# A nanobody against Wag31, swap by swap

The target is the cell wall synthesis protein Wag31 from Mycobacteriales.

Target sequence: MGLSADDVRAVTFSKPPFGARGYREDDVDDFLDRVEATLRGADRLTAAEVREITFRRPRFGHRGYDEREVDAFLDLVEKTLTR

Starting nanobody, numbered sequentially along the chain: EVQLVESGGGLVQAGGSLRLFCAASGFTISSAIMAWLRQAPGKRREWVATILISDVTLYADSVKDRFTISRDNAKNTVSLQMNSLKPEDTAIYFCARLEKISIGGDLDPVAYWGQGTQVTVSS

Here is the predicted structure of the unmutated complex.
Amino acid sequence: MGLSADDVRAVTFSKPPFGARGYREDDVDDFLDRVEATLRGADRLTAAEVREITFRRPRFGHRGYDEREVDAFLDLVEKTLTR
Amino acid sequence: EVQLVESGGGLVQAGGSLRLFCAASGFTISSAIMAWLRQAPGKRREWVATILISDVTLYADSVKDRFTISRDNAKNTVSLQMNSLKPEDTAIYFCARLEKISIGGDLDPVAYWGQGTQVTVSS
């Protein structure tokens, strides 16, 4: 049982704790658009690409998305694409 | 109108089991993100389990391997099987419909809540 495109569209992430590292929102959002498209059959993202993806740090003045939450969700995406 | 009605709560001894049910009306659970939350006396409401539109399930660490969330699309109900119950599981349990999937178990805007059902686990 794997994620659906609708699940990906519904996901949200918290800001990291103060002082913790974050991922740049734009990069995460763009990647999740590819994940959604892949689950709809409009793109061909692979589990290996999900495992290897890296995201930039947030822009000045932005805290980004919590790394742990993003990483946890990407684990679900990776498992979905290996099925 | 959207309604969520929980049932199945009660008094149980530690180590026992209970199954909670949530009857949904006014929407189809097969197209919704559904969750169980709980609130113990004197504590904040906390996330317990979520079932995604795809039937992928997520659990809080404190209940993992003991609780199972499931749904019956034909009956439009969500269930929570609770095994190996502990006194710290004592709480009011709420069924909820979520608009978004919060990986951190956040209680960000829950679209709809049920009235809750009391679960009491005696030591």
């Amino acid at each position: 049982m794997g994620l659906s495109a609708d699940d990906v569209r519904a996901v949200t992430f918290s800001k990291p704790p103060f002082g913790a590292r974050g991922y740049r929102e734009d990069d995460v959002d763009d990647f999740l658009d590819r994940v959604e498209a892949t689950l709809r059959g409009a793109d061909r993202l692979t589990a290996a690409e999900v495992r290897e993806i890296t995201f930039r740090r947030p822009r000045f003045g932005h805290r980004g998305y919590d790394e742990r939450e993003v990483d946890a969700f990407l684990d679900l995406v990776e498992k979905t694409l290996t099925r | 109108e959207v309604q969520l009605v929980e049932s199945g709560g009660g008094l149980v001894q530690a180590g026992g089991s209970l199954r909670l049910f949530c009857a949904a009306s006014g929407f189809t659970i097969s197209s919704a993100i559904m969750a169980w939350l709980r609130q113990a006396p004197g504590k904040r409401r906390e996330w317990v389990a979520t079932i995604l539109i795809s039937d992928v399930t997520l659990y809080a660490d404190s209940v993992k391997d003991r609780f199972t969330i499931s749904r019956d699309n034909a009956k439009n109900t969500v269930s929570l099987q609770m095994n190996s119950l502990k006194p710290e599981d004592t709480a009011i349990y709420f069924c909820a419909r979520l608009e978004k999937i919060s990986i951190g178990g956040d209680l960000d805007p829950v679209a709809y809540w049920g009235q809750g059902t009391q679960v009491t686990v005696s030591s």

All structures and outcomes here are computed predictions, and none has been checked by experiment.

## CDR2 and the target's N-terminal region

Step 1. What does the CDR2 swap L52I do to the starting design?

Result: It is expected to reduce affinity. Binder L52 rests against target D7, whereas the isoleucine variant cannot be placed on the target with confidence. The two side chains match in size, so branching closer to the backbone may be the difficulty. The starting design remains the running best.

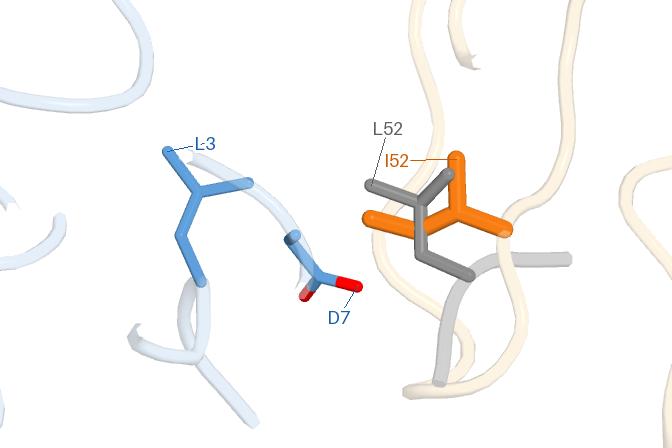
L52I beside target L3 and D7, with the old side chain in gray, the new one in orange and target residues in blue. Throughout, dashed lines are the polar contacts of just the one model drawn; only those that persist from model to model count as bonds in the text.

Step 2. How does V56Y/L58I, both in CDR2, fare?

Result: The pair is predicted to bind worse. Binder V56 lies against target M1, G2 and L3, and binder L58 grazes target L76. The variant has no reliable pose. Tyrosine may be too bulky beside the target's N-terminus, but either swap could be responsible.

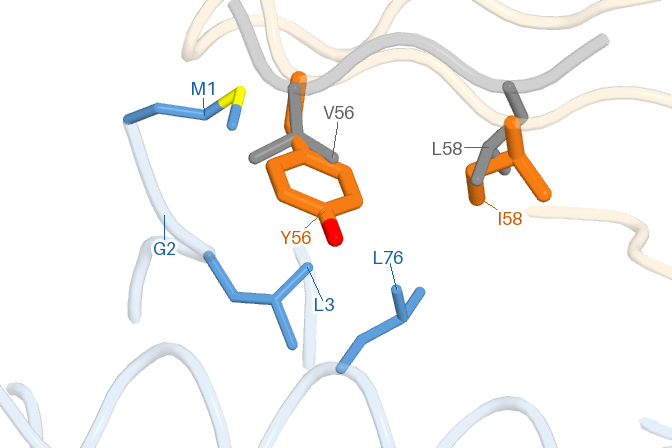
V56Y/L58I with target M1, G2, L3 and L76.

Step 3. What follows from L52N/S102F, which changes CDR2 and CDR3 together?

Result: Predicted binding is worse. Binder L52 sits against target D7 and binder S102 brushes target T12, but after the swaps the binding geometry is uncertain. One position turns polar while the other gains an aromatic ring, and this step cannot separate their effects.

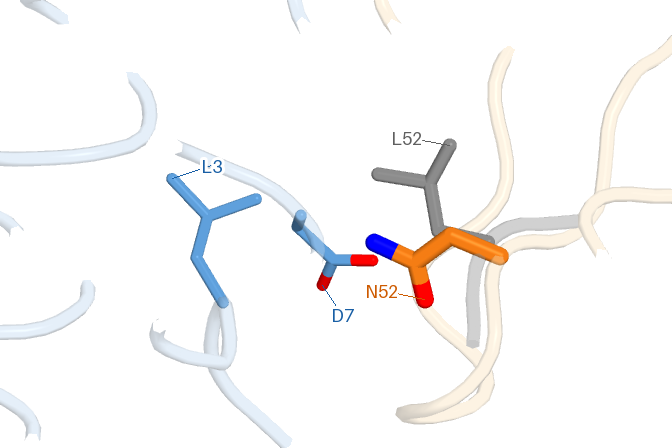
L52N near target L3 and D7, with the variant overlaid on the earlier design's pose.

Step 4. What happens when I53F puts an aromatic ring in CDR2?

Result: This swap is expected to enhance affinity greatly, and it gives the new running best. Binder I53 hydrogen-bonds to target D7 through its backbone. F53 keeps that bond and also packs against target D6 and D7. The broad ring probably covers helix surface that isoleucine leaves exposed, since even charged residues offer carbon atoms to pack against.

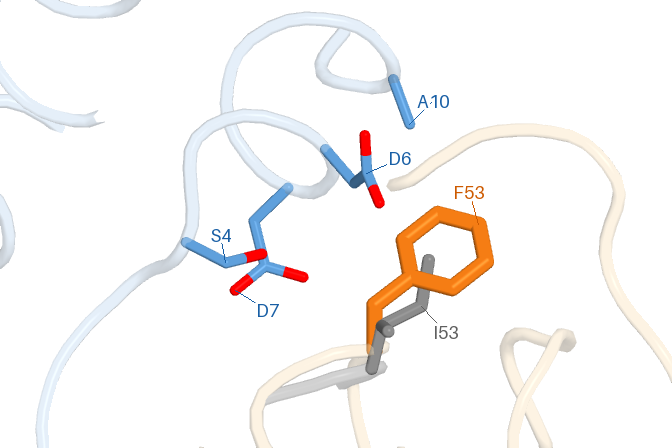
I53F with target S4, D6, D7 and A10.

Step 5. With F53 in place, how does the neighboring swap S54N fare?

Result: The variant is predicted to bind far worse. Binder S54 hydrogen-bonds to the backbone of target G2, fits against L3 and S4, and bonds to D7 through both side chain and backbone. No dependable pose emerges with asparagine. It is also polar, but probably too long for this snug network.

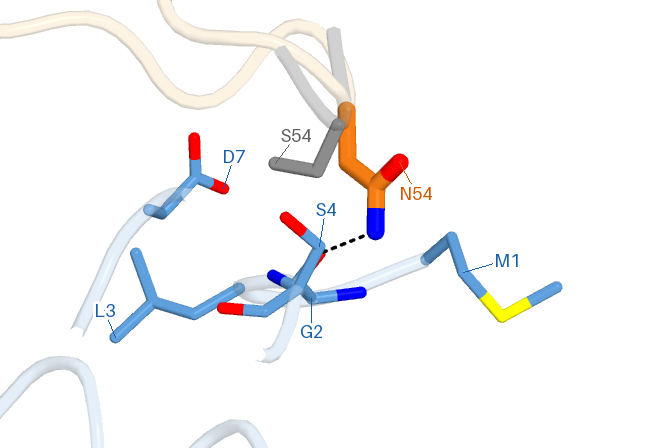
S54N among target M1, G2, L3, S4 and D7.

Step 6. What is the effect of D55G/S102H, in CDR2 and CDR3?

Result: The design is predicted to bind better, and both swaps join the running best. Binder position 55 only skims target M1 before and after, while position 102 goes from a light touch on target T12 to packing against it. Histidine's added surface may help, as may glycine's flexibility or the loss of a negative charge, but neither swap is tested alone.

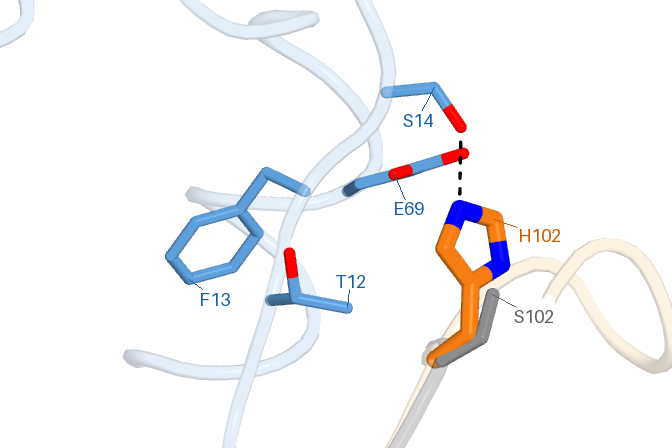
S102H with target T12, F13, S14 and E69.

Step 7. What does L52N do by itself on this running best?

Result: A large reduction in affinity is expected. Binder L52 leans on target D7, and the asparagine variant finds no convincing placement. Together with step 1, this suggests that both the nonpolar character and the shape of leucine matter here.

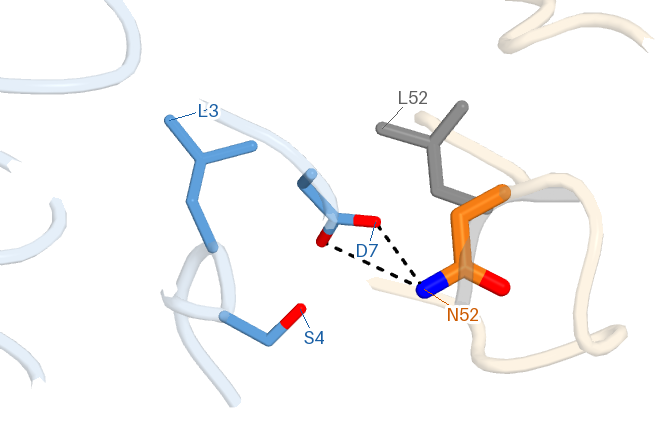
L52N beside target L3, S4 and D7.

Step 8. How does F53L, an aliphatic side chain in place of the CDR2 ring, compare?

Result: It is predicted to bind far worse, so F53 stays. Binder L53 retains the backbone bond to target D7 and the packing on D6, but no longer packs against D7. Binder S54 loses its backbone bond to target D7, and binder V56 loses target L3, although binder L58 gains packing on target L76. The ring appears to help seat the whole loop.

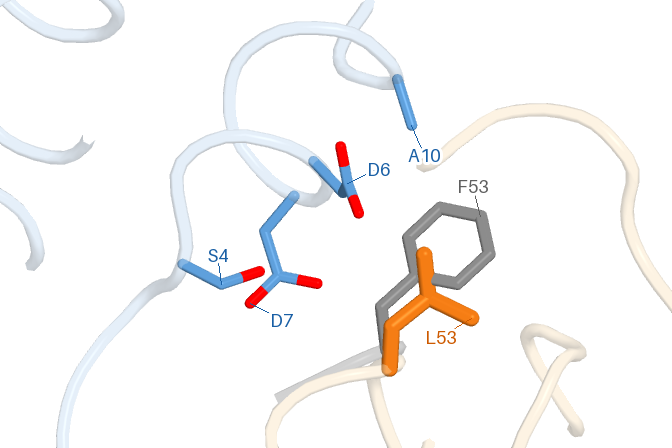
F53L with target S4, D6, D7 and A10.

## CDR3, the flank of CDR2 and the target's helices

Step 9. What comes of the CDR3 swap I103N?

Result: It is expected to reduce affinity sharply. Binder I103 nestles against target V11 and F73, while asparagine makes no lasting contact and the pose shifts. Binder F53 picks up target A10, but binder S54 loses its packing on target L3 and S4. A polar amide seems poorly suited to the hydrophobic patch around target F73.

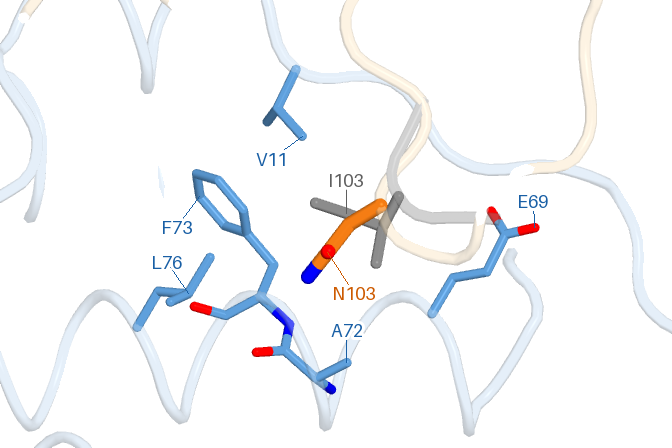
I103N with target V11, E69, A72, F73 and L76.

Step 10. How does the design respond to L58Y in CDR2?

Result: Much worse binding is predicted. Binder L58 only just reaches target L76, and tyrosine holds no consistent contact, although binder I103 gains packing on target A72. These small contact changes do not explain so large a drop.

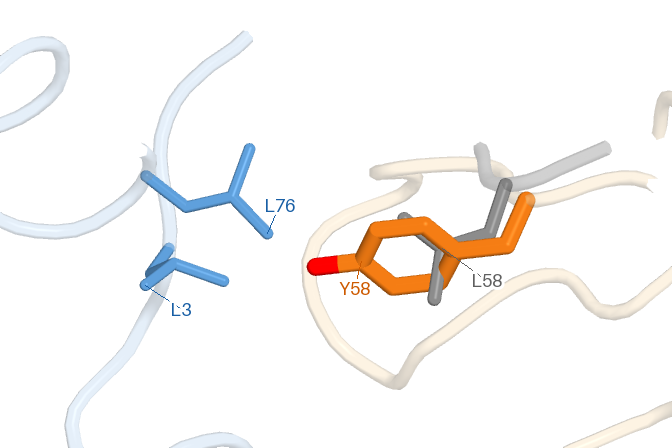
L58Y near target L3 and L76.

Step 11. Where does G55Y/L107Q, in CDR2 and CDR3, leave the design?

Result: The pair is expected to reduce affinity. Binder Y55 grazes target M1 just as glycine does, and binder position 107 has no stable contact with either side chain. The contacts give no explanation, though a change in loop shape is possible.

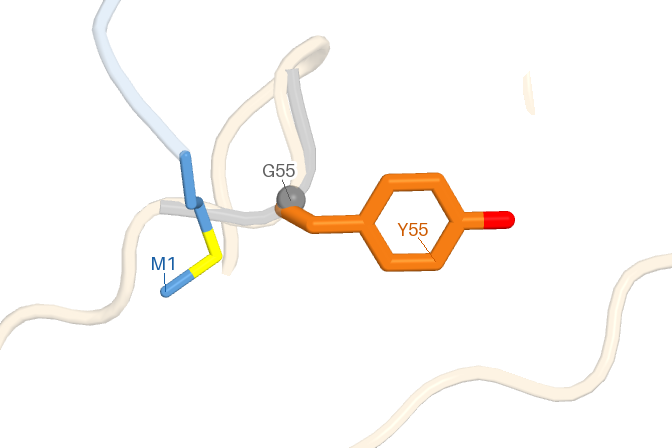
G55Y next to target M1.

Step 12. What does I103L/P109V do within CDR3?

Result: It is expected to enhance affinity, and both swaps are carried into the running best. Binder position 103 stays on target F73 but trades V11 for A72. Binder V109 lightly touches target T12, where proline has no regular contact, and binder L58 now settles against target L76. Leucine may fit this helix better, or removing proline may relax the loop, so the credit belongs to the pair.

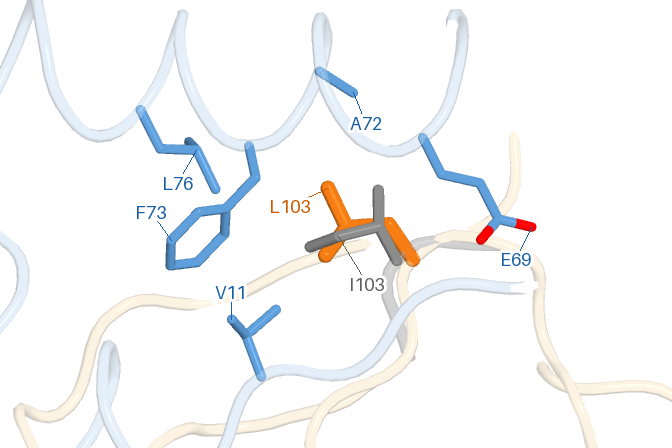
I103L with target V11, E69, A72, F73 and L76.

Step 13. How does L58Y/I101Q, spanning CDR2 and CDR3, compare with this running best?

Result: The variant is predicted to bind far worse. Binder Y58 gives up the packing on target L76. Binder Q101 keeps the backbone-to-backbone bonds with target A10 and T12 and the contact with V11, but exchanges packing on D7 and A10 for a hydrogen bond to the D7 backbone. Lost nonpolar contact is a plausible cause, though L58Y is costly alone in step 10, so the share due to I101Q is unknown.

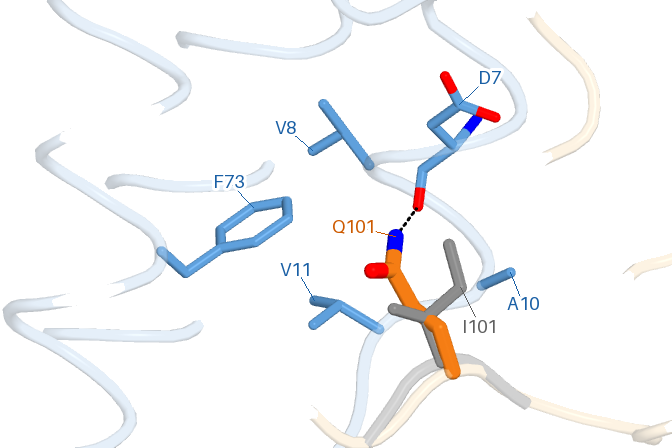
I101Q with target D7, V8, A10, V11 and F73.

## The CDRs along target M1 to S14

Step 14. What happens with S54F/H102F, which places phenylalanine in both CDR2 and CDR3?

Result: These swaps are expected to reduce affinity greatly. In the running best, binder S54 hydrogen-bonds to target G2 and D7. Binder H102 by now packs against target T12 and F13 and hydrogen-bonds to E69 and to the side chain and backbone of S14. The variant has no trustworthy pose, perhaps because phenylalanine side chains cannot supply those bonds, or because the ring crowds position 54.

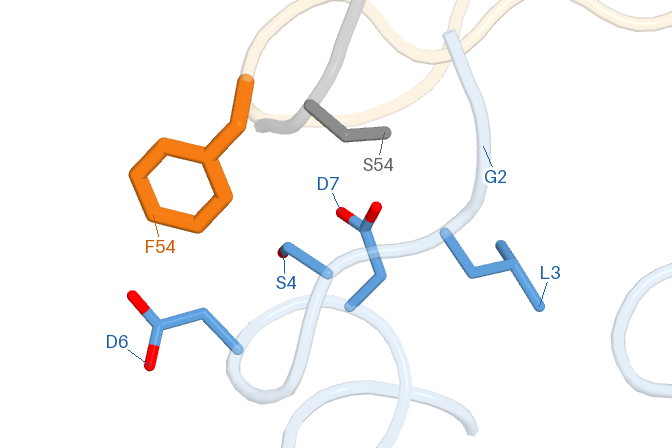
S54F among target G2, L3, S4, D6 and D7.

Step 15. What is the effect of V56E/K100E, which adds glutamate to CDR2 and CDR3?

Result: Binding is predicted to be far worse. Binder E56 keeps valine's contacts with target M1, G2 and L3, and adds a hydrogen bond to the G2 backbone and a salt bridge to target R83. Binder E100 stays on target T12 but loses lysine's packing on A10. Extra negative charge near target D6 and D7, or the cost of stripping water from glutamate, may outweigh the new bonds. Neither swap can be singled out.

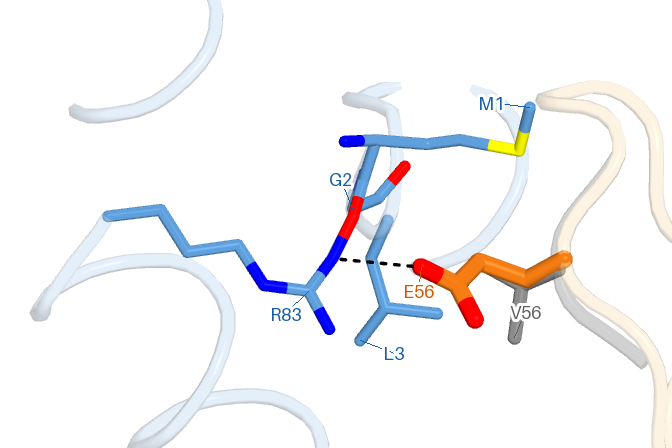
V56E with target M1, G2, L3 and R83.

Step 16. How does I33R/K100L, in CDR1 and CDR3, fare?

Result: A steep loss of affinity is expected. Binder I33 brushes target A10 and binder K100 lies along target A10 and T12, but the variant cannot be positioned reliably. A long, charged arginine may crowd the interface, or leucine may lack lysine's reach.

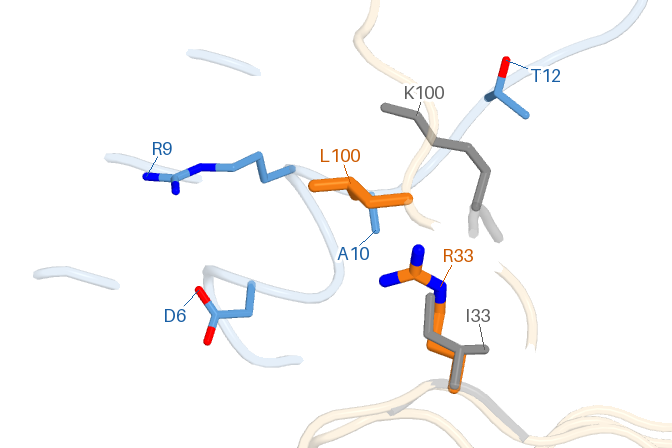
I33R/K100L near target D6, R9, A10 and T12, with the variant overlaid on the earlier design's pose.

Step 17. What does the CDR2 pair L52H/S54K do?

Result: It is predicted to bind far worse. Binder L52 and S54 both engage target D7, and replacing them leaves the pose unresolved. Lysine might seem a natural partner for aspartate, but like asparagine and phenylalanine it is probably too large for serine's place. The histidine may also contribute.

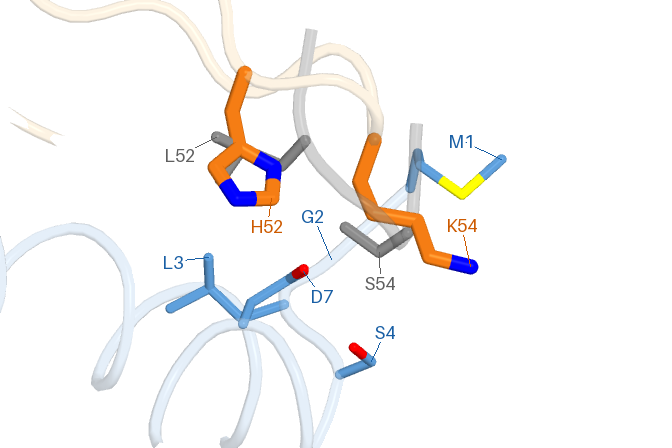
L52H/S54K with target M1, G2, L3, S4 and D7.

## The whole interface

The best design overall comes from step 12. It carries I53F/D55G/S102H/I103L/P109V and is predicted to bind far better than the start, with a confidently modelled interface.

Final sequence: EVQLVESGGGLVQAGGSLRLFCAASGFTISSAIMAWLRQAPGKRREWVATILFSGVTLYADSVKDRFTISRDNAKNTVSLQMNSLKPEDTAIYFCARLEKIHLGGDLDVVAYWGQGTQVTVSS

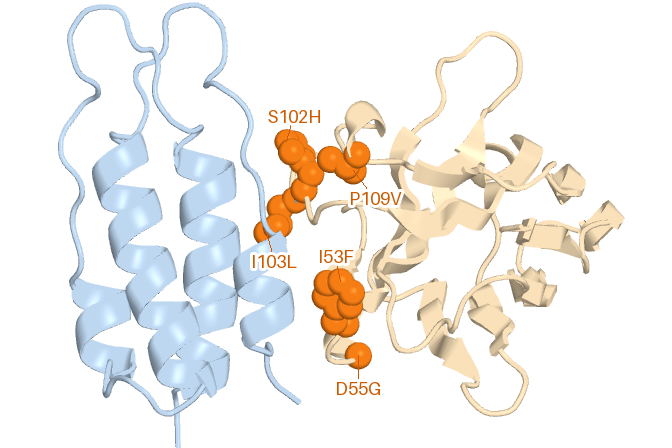
The final complex, with the target in pale blue, the binder in pale orange and side chains that differ from the start as orange spheres.

In binder CDR2, the predictions favor a close fit around the target's N-terminus and D7: leucine at 52, a phenylalanine ring at 53 and a small, hydrogen-bonding serine at 54. Aliphatic V56 and L58 extend that surface to target M1 through L3 and to L76, respectively.

In binder CDR3, the favored design lays K100 along target A10 and T12, pairs the backbone of nonpolar I101 with those same residues, and sets a hydrophobic side chain at 103 against target F73. Binder H102 offers both packing and hydrogen bonds, the latter to target S14 and E69. The gains from D55G/S102H and I103L/P109V are supported only as pairs.

The predictions argue against isoleucine or asparagine at binder position 52, aliphatic replacements at 53, larger residues at 54, tyrosine at 58 and a polar amide at 103. They also disfavor glutamates at 56 and 100 together, even though that pair brings a new salt bridge.